Student: The target is small ribosomal subunit protein bS20, from Bacteria candidate phyla: MPKSKSVLKRIRQNRKRYLENRSKKRRLRTMMKKLLTTDKREEAQKLLPMVQSIIDKSVQDRIIHKNTAARYKRKLYHHLASLP

The starting binder is a nanobody: EVQLVESGGGLVQPGGSLRLSCAASGFTDPSFVMAWFRQAPGKEREGVSGINFVFDDTYYADSVKGRFTISSDNAKNTVYLQMNSLRPEDTAVYYCARAKKYTQLPLEPSEYDYWGKGTLVTVSS

This is the structural model for those sequences.
Amino acid sequence: MPKSKSVLKRIRQNRKRYLENRSKKRRLRTMMKKLLTTDKREEAQKLLPMVQSIIDKSVQDRIIHKNTAARYKRKLYHHLASLP
Amino acid sequence: EVQLVESGGGLVQPGGSLRLSCAASGFTDPSFVMAWFRQAPGKEREGVSGINFVFDDTYYADSVKGRFTISSDNAKNTVYLQMNSLRPEDTAVYYCARAKKYTQLPLEPSEYDYWGKGTLVTVSS
């Protein structure tokens, strides 16, 4: 049986959402890694507001759960505290 | 005082299995990365497997992929290495290691700050 127009539309929308979510998750990981691999306190402090904003947006977009976001922020703060 | 204690080593026949454990105690800082290394007699210490506690990613040396599995308990205080299909070339002292900070090179020994005393694994007929 051929698929209905509504089924085909749902398939296209699901693929688009999947690709968008994967891209957003990859950006989150990339920005977190950038801060976590920064060894200079001044540079890490400049990155922190942007990375925190991306984490918060990721919760709003349901890319990550709020508990995951809290854990990520604690890792970032710990890294900053360990810098000279 | 901080401590990493390995256990689970022993003598096993080729094709056999062992499960290594690494218990971490005394650490007040959150763990970022922990790994297993091994050193055979007359050889340099080499990375075997690692786990990243920020993203829960796991890493394996090519020589052990598909045979070894790294995991941790829910509290991330103990790290395990399940070793299956063991070969004579897997014979080594296995060490647990912990890094103070995040690393993108989880199998590089210079990235690690804390080391256990090691547990001997012997694979022989």
């Amino acid at each position: 049986m051929p698929k209905s127009k509504s089924v085909l539309k749902r398939i296209r929308q699901n693929r688009k959402r999947y690709l968008e979510n994967r891209s957003k998750k990859r950006r989150l990981r990339t920005m977190m890694k950038k801060l976590l691999t920064t060894d200079k306190r001044e540079e890490a402090q400049k990155l922190l507001p942007m990375v925190q904003s991306i984490i918060d947006k990721s919760v709003q977009d349901r890319i990550i759960h709020k508990n995951t976001a809290a854990r990520y922020k604690r890792k970032l703060y710990h890294h900053l505290a360990s810098l000279p | 005082e901080v401590q990493l204690v390995e256990s689970g080593g022993g003598l096993v026949q080729p094709g056999g299995s062992l499960r290594l454990s690494c218990a971490a105690s005394g650490f007040t800082d959150p763990s970022f990365v922990m790994a297993w290394f091994r050193q055979a007699p007359g050889k340099e210490r080499e990375g075997v497997s690692g786990i990243n506690f920020v993203f829960d990613d796991t890493y394996y040396a090519d020589s052990v992929k598909g045979r070894f599995t790294i995991s941790s308990d829910n509290a991330k205080n103990t790290v395990y290495l399940q070793m299956n299909s063991l070969r004579p070339e897997d014979t080594a002292v296995y060490y647990c290691a912990r890094a103070k900070k995040y690393t993108q090179l989880p199998l590089e020994p210079s990235e690690y700050d804390y080391w256990g005393k090691g547990t001997l694994v012997t694979v022989s007929s």

Where do they meet?

Tutor: On a mostly helical, positively charged face of the target. Numbering runs sequentially along each chain, without an antibody scheme. In the binder's CDR1, D29, P30 and F32 gather around target H78, while F32 and the S31 backbone meet target K75. In CDR2, V54 touches target L36 and K75, F55 nestles among target R29, M32, K33 and Y72, and D57 pairs with R29. In CDR3, K101 pairs with D39 in a target loop, Y102 covers target K33, L36 and T37, and Q104 touches T37.

Every structure and binding outcome here is a computer prediction, with nothing measured.

Student: What does the binder swap F55D do?

Tutor: Predicted affinity falls sharply. The ring that lies against target R29, M32, K33 and Y72 is gone, and the mutant cannot be placed reliably. Despite its positive charges, this patch seems to need a large nonpolar partner.

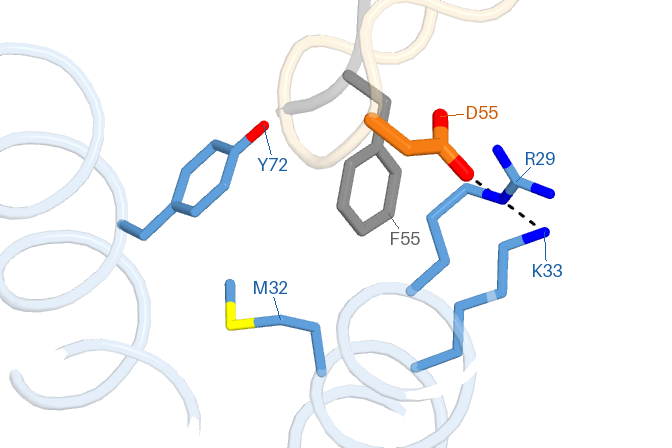
F55D beside target R29, M32, K33 and Y72, with the old side chain gray, the new one orange and target residues blue. Each close-up shows one of several predicted models, with close polar atoms joined by dashes; only those that persist from model to model count as bonds in the text.

Student: And F55E+D56N+Y102F?

Tutor: It ranks far worse, with no dependable binding arrangement. Losing the F55 ring again is a plausible cause, but the swaps at binder D56, which grazes target R71, and at Y102 could contribute.

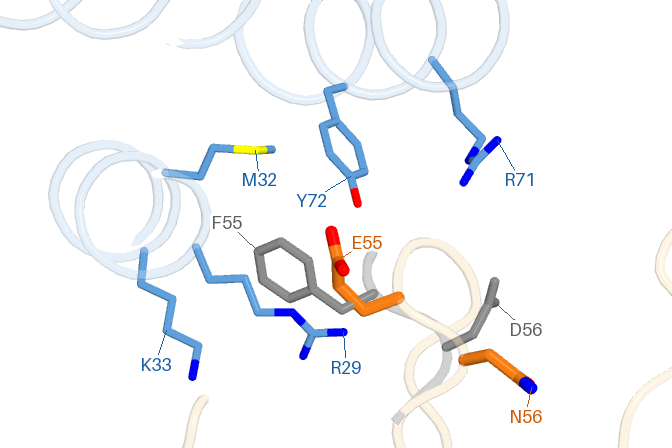
F55E and D56N overlaid on the earlier pose, with target R29, M32, K33, R71 and Y72.

Student: What about F32L?

Tutor: Predicted affinity decreases greatly. Phenylalanine rests against target K75 and H78, whereas leucine holds no lasting contact. Being hydrophobic is apparently not enough; the ring's reach and flat face probably matter.

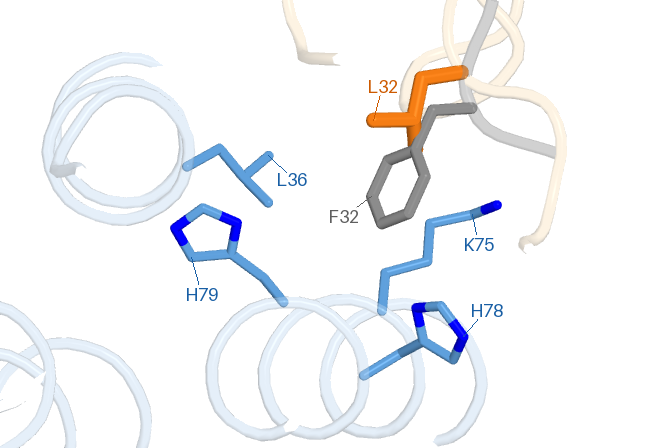
F32L with target L36, K75, H78 and H79.

Student: How does D29G+F32N+F55A fare?

Tutor: It ranks far worse. Both rings go, along with a side chain touching target H78. The mutant's placement is uncertain, and the swaps' effects cannot be separated.

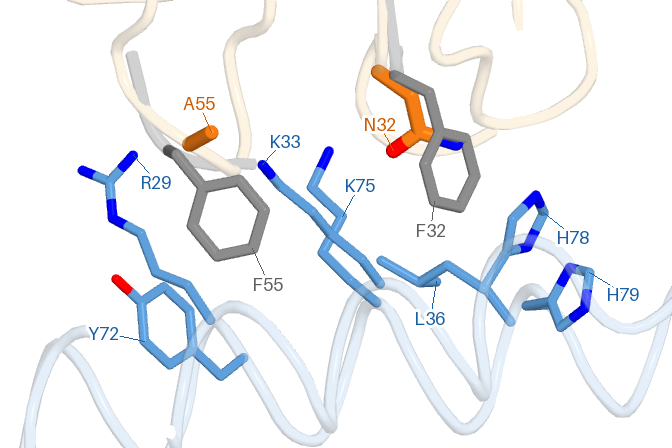
F55A and F32N overlaid on the earlier pose, with target R29, K33, Y72, K75 and H78 among their neighbors.

Student: And D29N alone?

Tutor: Predicted affinity is essentially unchanged, so the starting sequence remains the working design. Asparagine keeps the contact with target H78 and adds a hydrogen bond, but binder P30 loses its contact there. The two changes may cancel.

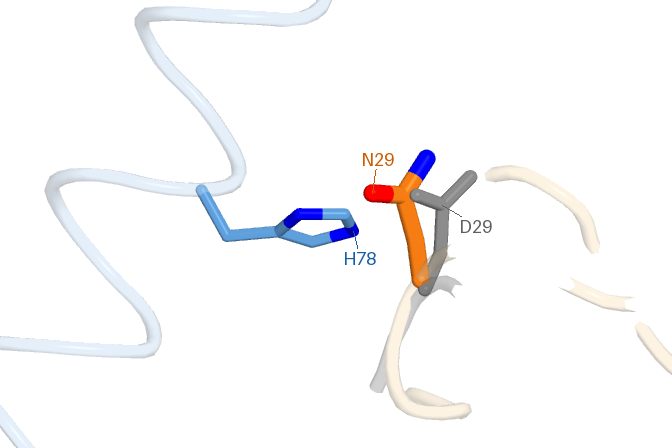
D29N beside target H78.

Student: What happens with D57Y?

Tutor: Predicted affinity falls steeply. Tyrosine cannot replace aspartate's salt bridge to target R29, and no convincing complex emerges. The charge likely matters, though the added bulk could also hurt.

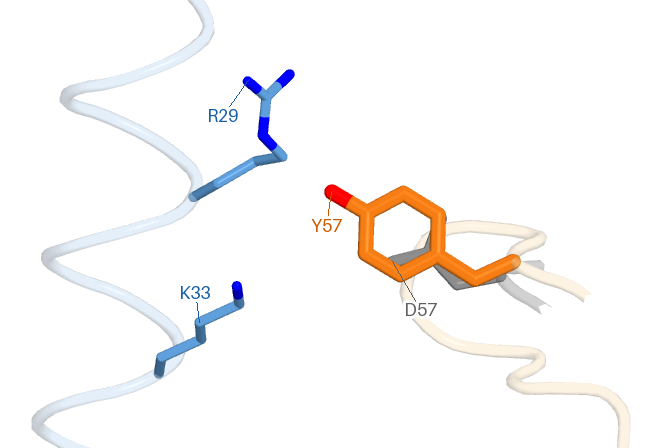
D57Y with target R29 and K33.

Student: And P30I+F55V+K101R?

Tutor: That mutant ranks far worse and has no reliable pose. It alters contacts with target H78, the patch around M32, and D39 together. Valine may be too small to replace binder F55, but that swap isn't isolated.

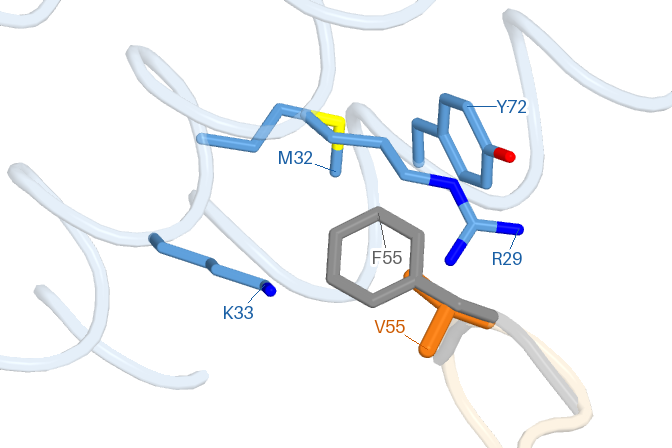
F55V overlaid on the earlier pose, with target R29, M32, K33 and Y72.

Student: What about D29F+F32L+D57Y?

Tutor: There is a large decrease in predicted affinity, and the binder's position is unresolved. F32L and D57Y each hurt alone, and a new ring at the position facing target H78 does not rescue them.

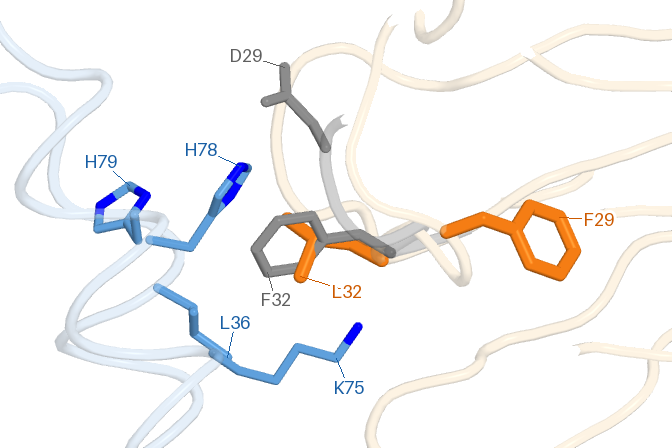
F32L and D29F with target L36, K75, H78 and H79.

Student: And F32I+K101R+Q104G?

Tutor: It ranks far worse, without a trustworthy pose. Arginine keeps the charge that pairs with target D39, but the ring against target K75 and H78 and the side chain against T37 disappear. The lost ring is a suspect, given F32L.

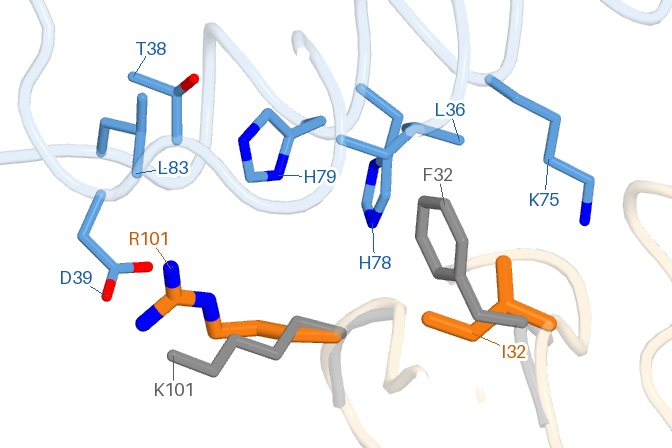
F32I and K101R overlaid on the earlier pose, with target residues including D39, K75 and H78.

Student: How about D29E+D56Y?

Tutor: Predicted affinity increases, and this becomes the working design. Binder E29 still touches target H78. Where D56 only brushes target R71, tyrosine lies against it, and aromatic rings suit arginine's flat, charged end. That may explain the gain, although neither swap appears alone.

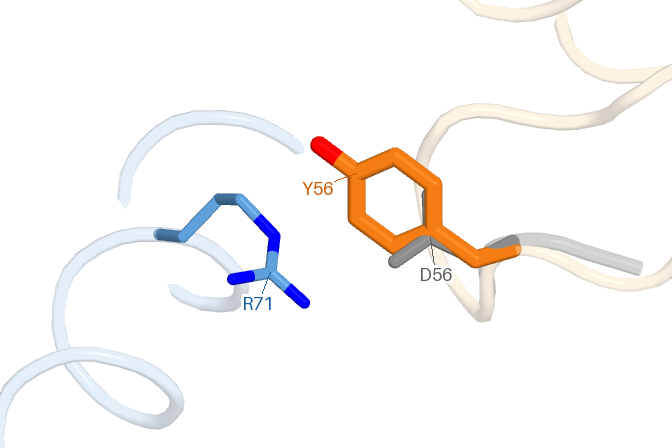
D56Y beside target R71.

Student: What does adding Q104E do?

Tutor: Predicted affinity rises, and the swap is kept. Glutamine touches target T37; glutamate instead lies along target K33 and forms a salt bridge. The side chains are similar in size, so the new charge pair is the likely reason.

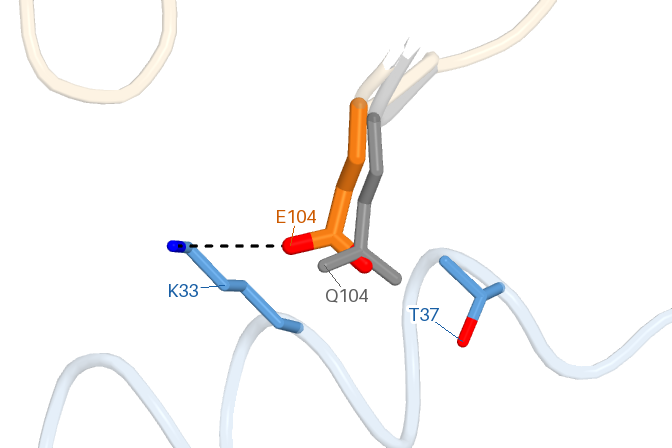
Q104E with target K33 and T37.

Student: And Y56W?

Tutor: It ranks worse than the working design, so tyrosine stays. Tryptophan still meets target R71, but binder V54 loses a contact it now has with target Y72. Perhaps the larger ring shifts the loop.

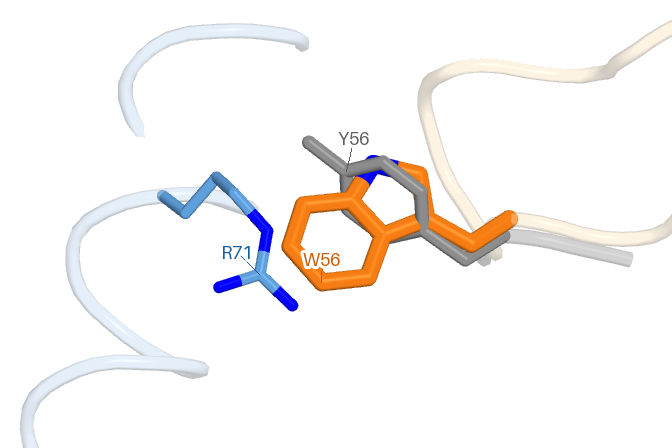
Y56W beside target R71.

Student: What about F53L+K101V?

Tutor: Predicted affinity falls a long way, with no clear placement. Binder F53 only skims target R71 and K75, whereas K101 makes a salt bridge with target D39. That bridge seems the greater loss, though this pair cannot establish it.

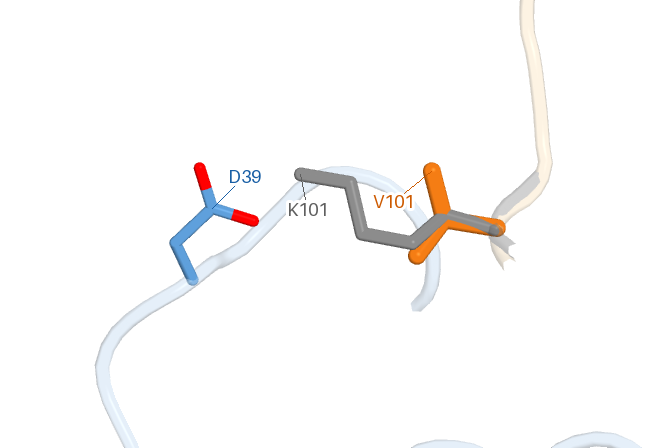
K101V overlaid on the earlier pose, with target D39.

Student: And F32Q+F53E+V54Y?

Tutor: The mutant ranks far worse, and its geometry is uncertain. In the working design, F32 touches target L36, K75, H78 and H79. Binder V54 fits against target L36, Y72 and K75, with a backbone hydrogen bond to R71. Removing the first ring and crowding the valine's site could both be costly.

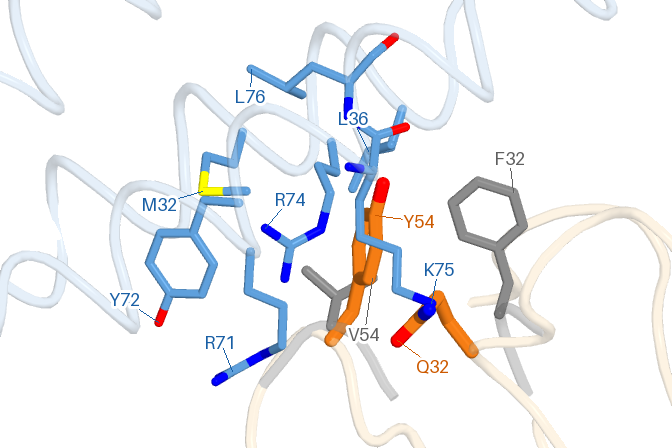
V54Y and F32Q overlaid on the earlier pose, with target residues including L36, R71, Y72 and K75.

Student: How does P30G+F53D compare?

Tutor: It ranks about level and is not adopted. Binder D53 gains a salt bridge to target K75 and a backbone hydrogen bond to R71. Meanwhile, glycine hardly reaches target H78, and binder E29 loses a hydrogen bond to it. Gains and losses may balance.

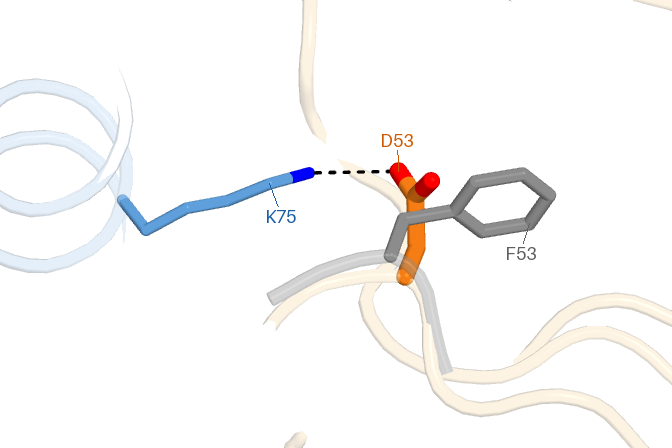
F53D beside target K75.

Student: And K101V by itself?

Tutor: Predicted affinity decreases sharply. Short, uncharged valine loses the bridge to target D39 and finds no stable contact. This swap alone could account for the F53L+K101V result.

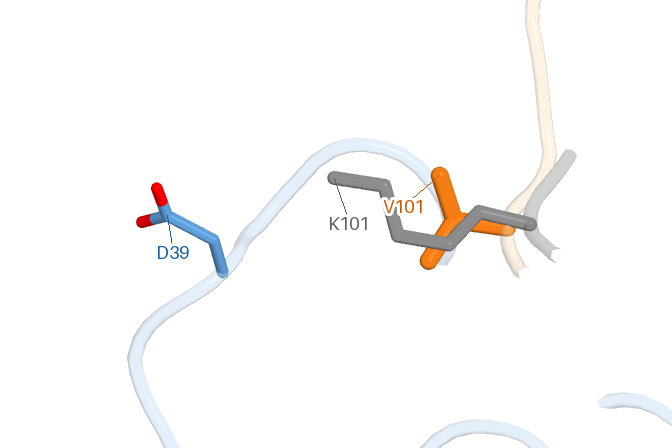
K101V with target D39.

Student: What about P30G+S31P+E108D?

Tutor: It ranks better, and all three swaps join the working design. Binder P31 keeps the backbone hydrogen bond to target K75, G30 only grazes target K75 and H78, and position 108 has no steady contact before or after. Binder E29 loses its hydrogen bond to target H78, and Y102 its contact with target K33. The contacts don't explain the gain; a better-suited loop shape is only a guess.

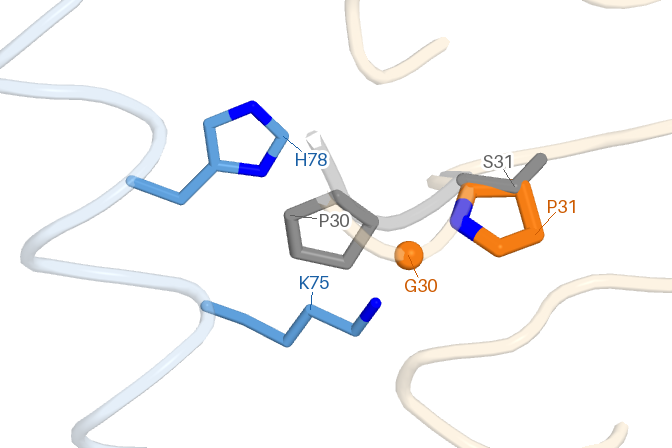
P30G and S31P with target K75 and H78.

Student: Which design is best overall?

Tutor: The one carrying D29E+P30G+S31P+D56Y+Q104E+E108D. It ranks far better than the start, and its interface is predicted with confidence: EVQLVESGGGLVQPGGSLRLSCAASGFTEGPFVMAWFRQAPGKEREGVSGINFVFYDTYYADSVKGRFTISSDNAKNTVYLQMNSLRPEDTAVYYCARAKKYTELPLDPSEYDYWGKGTLVTVSS

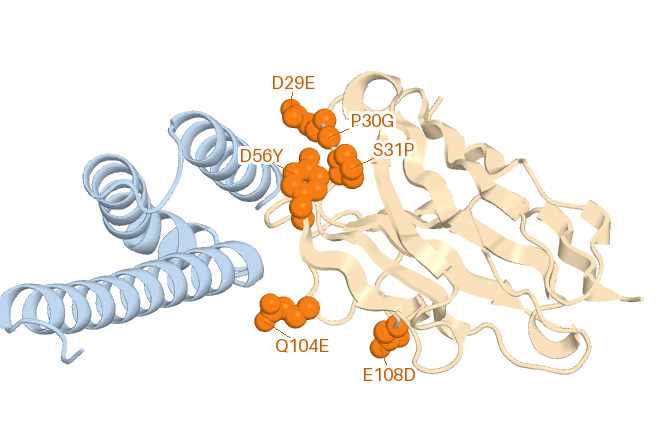
The final complex, with the target pale blue, the binder pale orange and side chains that differ from the start as orange spheres.

Student: So what does this target want from a binder?

Tutor: The predictions favor an aromatic core with matched charges around it. Binder F55 sits among target R29, M32, K33 and Y72, and binder F32 against target K75, H78 and H79. Compact V54 fits against target L36, Y72 and K75, while binder Y56 and Y102 cover target R71 and L36 with T37, respectively.

They also favor acids at binder positions 57 and 104, facing target R29 and K33, and lysine at 101, facing target D39. Binder positions 29 to 31 tolerate some change, with the backbone bond to target K75 retained.

They disfavor giving up either core phenylalanine, enlarging Y56 to tryptophan, or removing the charge of D57 or K101. Even on this positive surface, an added acid is predicted to help where it finds a partner without sacrificing a well-packed ring.